The target was the toxin ParE from the PVC group of bacteria.

Target sequence: MSPQLSAEVRLTQRALADLREILDYSTQEWGERTAQGYLDDLEAGLVRIAVQPESLATFPGLADHMRFYRVNKHLLICDVEPTSVVVLTVIHASRDIPNRLAELAPLLARKVESLHRNLRGRE

Starting antibody Fv, with the heavy chain (HC) and light chain (LC) each numbered sequentially: VH: QVQLVQSGAEVKKPGASVKVSCKGSGYTFIYDDMHWVRQAPGQRLEWIGEIFIGDNLTRYNQKFKGRVTLTVDISASTAYMELSSLRSEDTAVYYCARSKGYGTEMDIWGQGTLVTVSS VL: DVVMTQSPLSLPVTPGEPASISCRSSQSDPQKAPLVILNWYLQKPGQSPQLLIYGASKRASGVPDRFSGSGSGTDFTLKISRVEAEDVGVYYCMQDGLDTNTFGQGTKVEIK

Every structure and binding outcome described here was computed by a predictive model, and none was measured.

## Variant 1: HC Glu50

Serine in place of HC Glu50, in CDR-H2, gave a poorer predicted binder, and the starting design remained the parent sequence. The mutation shortened the side chain and removed a negative charge. The model could not place either antibody reliably on ParE, so there were no contacts to explain the result.

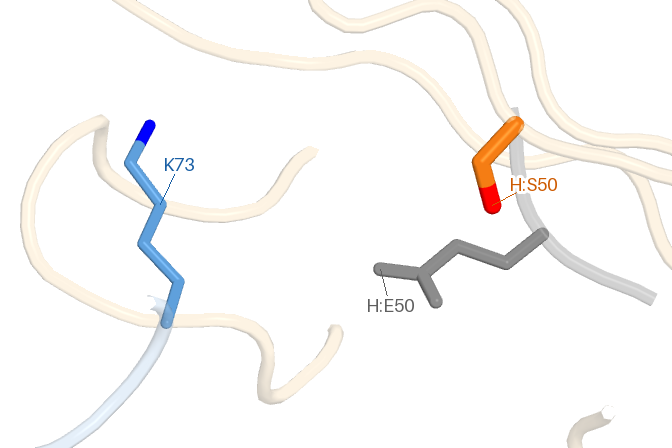
Serine (orange, the new side chain) in place of HC Glu50 (gray, the old one), with target Lys73 in blue. Dashes in these pictures mark polar contacts in a single prediction; only those that persist from model to model count as bonds in the text.

## Variant 2: LC Leu98

Aspartate in place of LC Leu98, in CDR-L3, made binding less likely by the model and was dropped. Exchanging a hydrophobic side chain for a charged one can be costly if the position is buried, but with neither binding mode resolved, the cause stayed uncertain.

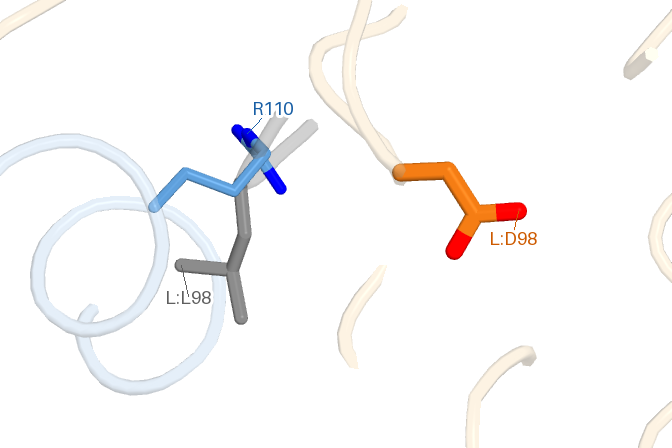
Aspartate in place of LC Leu98, with the old binder overlaid on the new pose and target Arg110 shown.

## Variant 3: HC Asp32

Asparagine in place of HC Asp32, in CDR-H1, was predicted to stabilize the complex greatly, and this variant became the parent sequence. The antibody now took up a well-defined position, with Asn32 hydrogen bonded to target Trp30. The two side chains are nearly the same size, so the gain probably came from chemistry: a neutral amide is easier to bury than a carboxylate, and can donate hydrogen bonds as well as accept them.

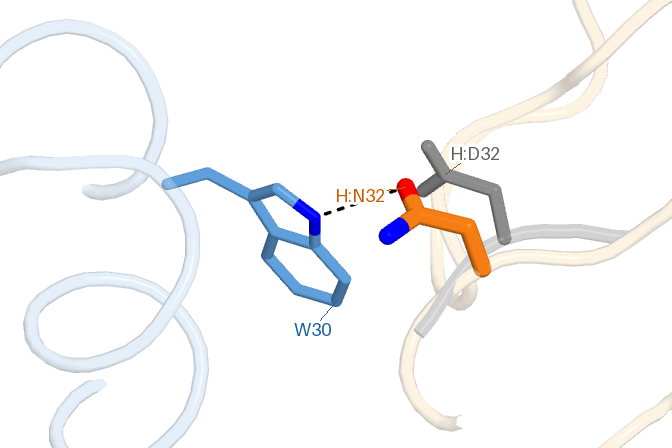
Asparagine in place of HC Asp32, with target Trp30.

## Variant 4: HC Tyr102

With arginine in place of HC Tyr102, in CDR-H3, the antibody was expected to be a much weaker binder, so tyrosine stayed. It had nestled among target Ile22, Tyr25, Ser26, Trp30, Tyr38, His74 and His92, with a main-chain hydrogen bond to the backbone of Lys73. With arginine, the model no longer settled on a binding mode. This largely aromatic pocket appeared to suit a flat ring better than a flexible, charged chain.

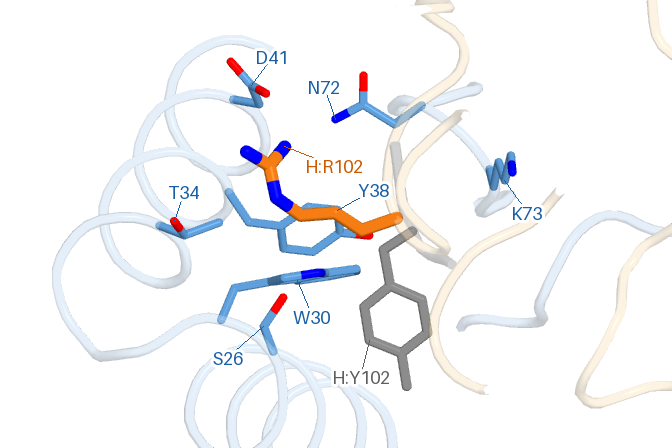
Arginine in place of HC Tyr102, with target Ser26, Trp30, Thr34, Tyr38, Asp41, Asn72 and Lys73.

## Variant 5: HC Glu50

Aspartate in place of HC Glu50 was predicted to destabilize the complex and was not kept. Glutamate had formed a salt bridge with target Lys73, whereas aspartate made no consistent contact, presumably because it is one methylene shorter. Nearby, HC Ser99 lost its hydrogen bond to that lysine and HC Phe52 left target Ser94, although HC Asp33 and Lys100 gained some packing.

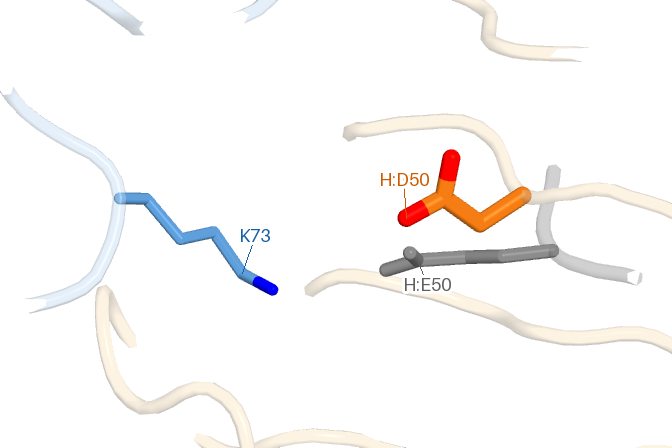
Aspartate in place of HC Glu50, with target Lys73.

## Variant 6: HC Gly101

Asparagine in place of HC Gly101, in CDR-H3, produced a poorer predicted binder, leaving the parent sequence unchanged. It preserved glycine's backbone hydrogen bond to target His92, added a hydrogen bond to Tyr25, and rested against Tyr25 and Trp30. These contacts looked favorable and did not account for the decline.

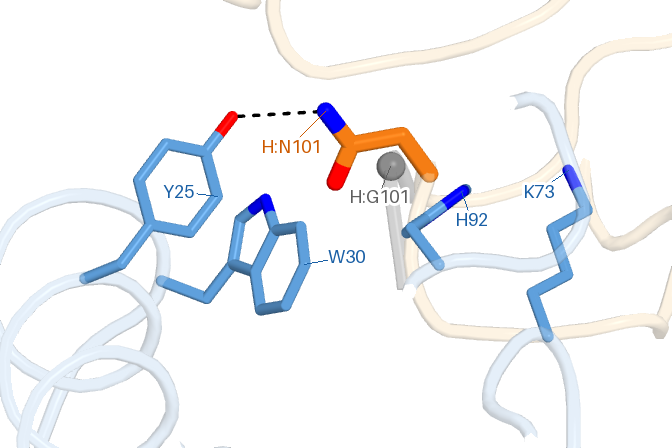
Asparagine in place of HC Gly101, with target Tyr25, Trp30, Lys73 and His92.

## Variant 7: HC Gly101

The variant with histidine in place of HC Gly101 was expected to be a stronger binder and was carried forward. The backbone hydrogen bond to target His92 survived, while the new side chain lay against target Trp30 and His92 and formed its own hydrogen bond to the latter. HC Lys100 also came to rest on target Thr34. A ring that is both aromatic and polar plausibly matched these neighbors well.

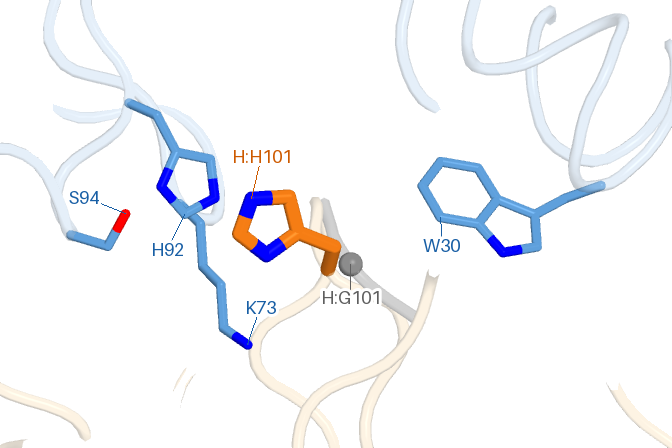
Histidine in place of HC Gly101, with target Trp30, Lys73, His92 and Ser94.

## Variant 8: HC Tyr31

Arginine in place of HC Tyr31, in CDR-H1, left predicted binding about the same and was not adopted. Like tyrosine, it leaned on target Tyr25 and Glu29, and it added a hydrogen bond to Tyr25. Meanwhile, target Lys73 traded its bonds with HC Asp33, Ser99 and Lys100 for a salt bridge with LC Asp96, contact with HC Thr104 and proximity to the positive HC Arg59. The gains and losses may have canceled.

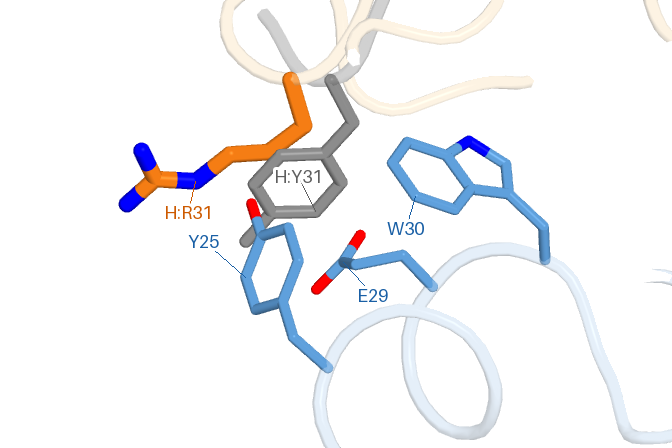
Arginine in place of HC Tyr31, with target Tyr25, Glu29 and Trp30.

## Variant 9: HC His101

By the model, leucine in place of HC His101 made the antibody far less likely to bind, and histidine was retained. Histidine had fitted against target Trp30 and hydrogen bonded to His92, but the leucine variant could not be positioned reliably. Since asparagine had also fared poorly, neither bulk nor polarity alone seemed sufficient here.

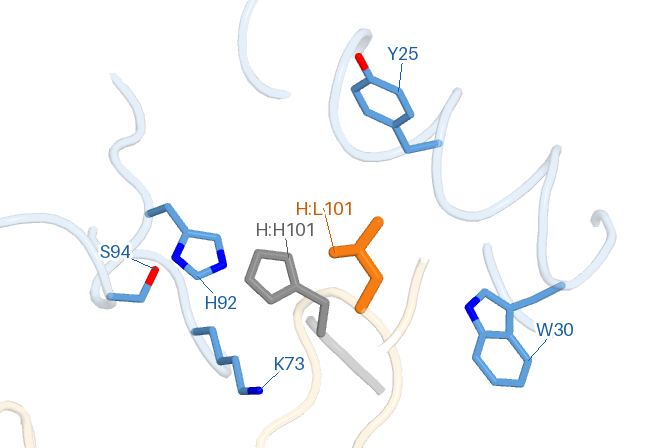
Leucine in place of HC His101, with target Tyr25, Trp30, Lys73, His92 and Ser94.

## Variant 10: HC Gly103

Glutamine in place of HC Gly103, in CDR-H3, was predicted to stabilize the complex and joined the parent sequence. Glycine's backbone hydrogen bonds to target Tyr38 and Lys73 gave way to packing against Asn72. Target Lys73 left HC Asp33, Phe52 and Ser99 to lie against HC Thr104 and near HC Arg59, while LC Gln31 met target Pro60. The added packing may have outweighed the lost bonds, though so much shifted that the cause was unclear.

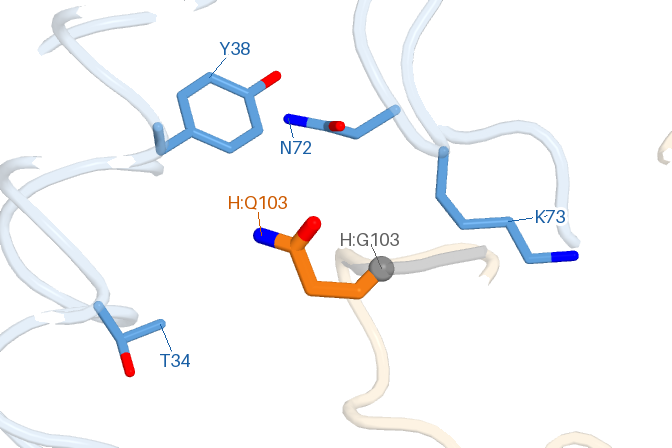
Glutamine in place of HC Gly103, with target Thr34, Tyr38, Asn72 and Lys73.

## Variant 11: HC Asn32

Glutamine in place of HC Asn32 was expected to give a weaker binder and was set aside. Asparagine had hydrogen bonded to target Trp30, but glutamine only grazed it. Contacts from LC Gln31 to target Pro60 and from LC Leu35 to target Phe68 also disappeared. The longer side chain probably held its amide out of position.

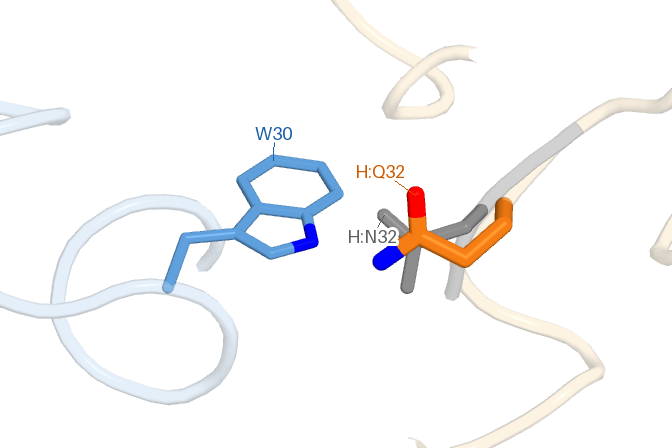
Glutamine in place of HC Asn32, with target Trp30.

## Variant 12: HC Gln103

Isoleucine in place of HC Gln103 gave a comparable predicted binder, so glutamine stayed. Both sat against target Asn72, suggesting that this contact needed some bulk but no amide. Target Lys73 returned to HC Asp33, Ser99 and Lys100, and HC His101 lost its side-chain hydrogen bond to target His92, with little net effect.

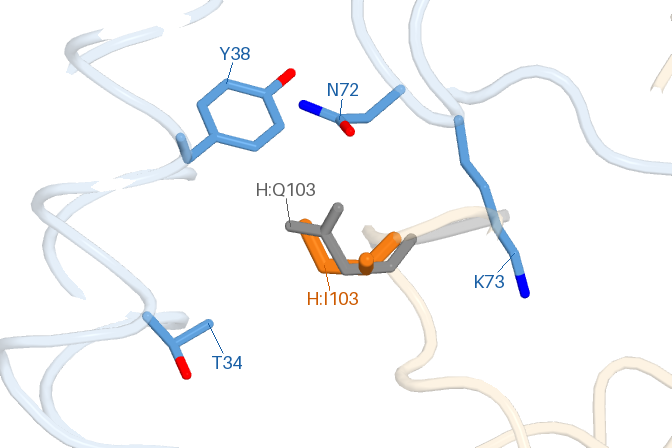
Isoleucine in place of HC Gln103, with target Thr34, Tyr38, Asn72 and Lys73.

## Variant 13: HC Tyr31

Arginine in place of HC Tyr31, now alongside HC Gln103, made binding more likely by the model and was carried forward. It again kept the packing against target Tyr25 and Glu29 and added a hydrogen bond to Tyr25. Unlike in variant 8, no contacts changed elsewhere. Gln103 had already brought a similar rearrangement around target Lys73, so the extra bond may now have come without an offsetting cost.

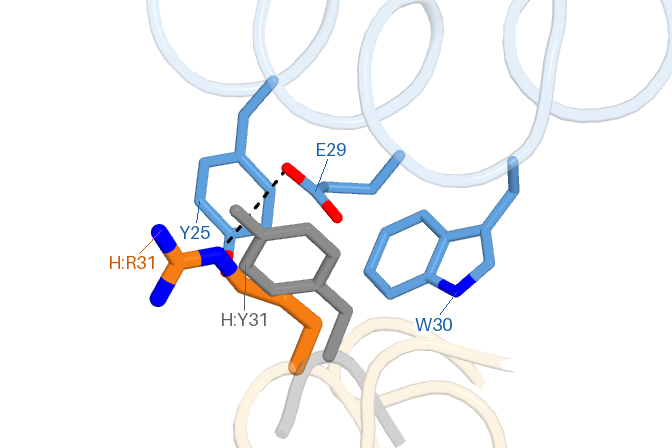
Arginine in place of HC Tyr31, with target Tyr25, Glu29 and Trp30.

## Variant 14: HC Thr104

Valine in place of HC Thr104, in CDR-H3, had little effect on the predicted stability of the complex and was not kept. These similarly shaped residues both contacted target Asn72 and Lys73, so the hydroxyl appeared dispensable. The lysine again switched to HC Asp33, Ser99 and Lys100, while HC Gln103 lost touch with target Asn72.

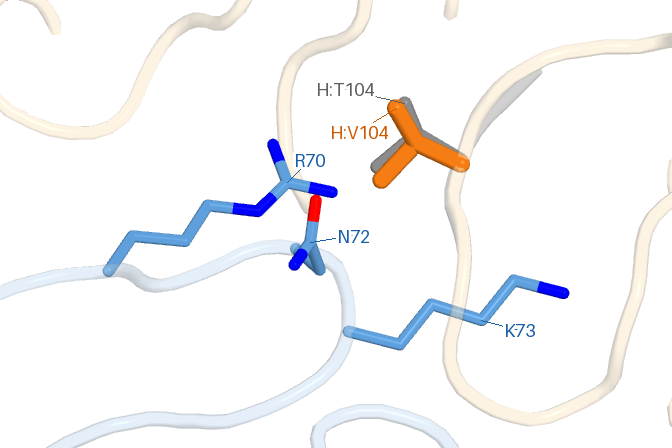
Valine in place of HC Thr104, with target Arg70, Asn72 and Lys73.

## Variant 15: HC Tyr102

Arginine in place of HC Tyr102, made in the updated parent sequence, gave a far poorer predicted binder and was rejected. Arginine kept the backbone bond to target Lys73 and still touched Tyr25, Trp30 and His74, but lost tyrosine's contacts with Ile22 and His92. HC Arg31 also lost its hydrogen bond to target Tyr25. As in variant 4, a charged chain seemed a poor substitute for the ring in this pocket.

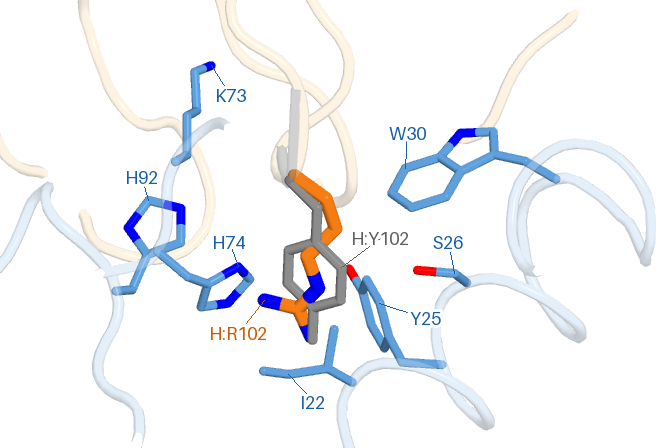
Arginine in place of HC Tyr102, with target Ile22, Tyr25, Ser26, Trp30, Lys73, His74 and His92.

## Variant 16: HC Arg59

Glutamate in place of HC Arg59, in CDR-H2, was predicted to destabilize the complex severely, so arginine remained. Arginine had sat close to the like charge of target Lys73, yet glutamate formed no lasting contact with ParE. LC Asp96 gained a salt bridge to that lysine, but packing was lost between HC Phe52 and target His92, LC Leu35 and target Phe68, and LC Leu98 and target Leu75. Arg59 may have helped hold the surrounding loops in position.

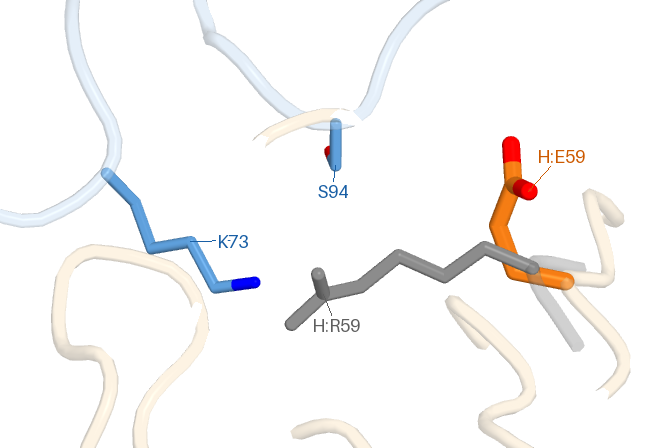
Glutamate in place of HC Arg59, with target Lys73 and Ser94.

## The resulting design

Variant 13 was the best overall and a far better predicted binder than the start. Its mutations were all in the HC: arginine in place of Tyr31, asparagine in place of Asp32, histidine in place of Gly101 and glutamine in place of Gly103.

Final sequence: VH: QVQLVQSGAEVKKPGASVKVSCKGSGYTFIRNDMHWVRQAPGQRLEWIGEIFIGDNLTRYNQKFKGRVTLTVDISASTAYMELSSLRSEDTAVYYCARSKHYQTEMDIWGQGTLVTVSS VL: DVVMTQSPLSLPVTPGEPASISCRSSQSDPQKAPLVILNWYLQKPGQSPQLLIYGASKRASGVPDRFSGSGSGTDFTLKISRVEAEDVGVYYCMQDGLDTNTFGQGTKVEIK

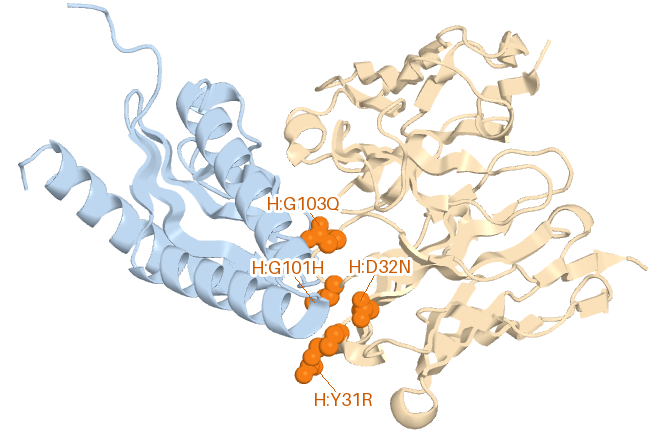
The final complex, with ParE in pale blue, the antibody in pale orange and the side chains that differ from the start as orange spheres.

## What the predictions favored

The predictions favored rings against the aromatic patch around target Tyr25, Trp30 and His92: tyrosine at HC 102 to fill the pocket, and histidine at HC 101 to combine packing with hydrogen bonding. Beside them, they preferred a short, neutral amide at HC 32 and, once HC Gln103 was present, arginine at HC 31.

Around target Lys73, they favored the reach of glutamate at HC 50 and keeping arginine at HC 59. The positions facing target Asn72 were more tolerant, accepting glutamine or isoleucine at HC 103 and threonine or valine at HC 104.

In the final model, LC Asp96 and LC Lys58 formed salt bridges with target Arg70 and Asp41, respectively, and LC Leu35, Ile37 and Leu98 packed around that arginine. Of these, only Leu98 was varied.

By the model, the mutations most to avoid were arginine at HC 102, leucine at HC 101 and glutamate at HC 59, along with a return to aspartate at HC 32. Shorter side chains at HC 50, glutamine at HC 32, asparagine at HC 101 and aspartate at LC 98 were also disfavored.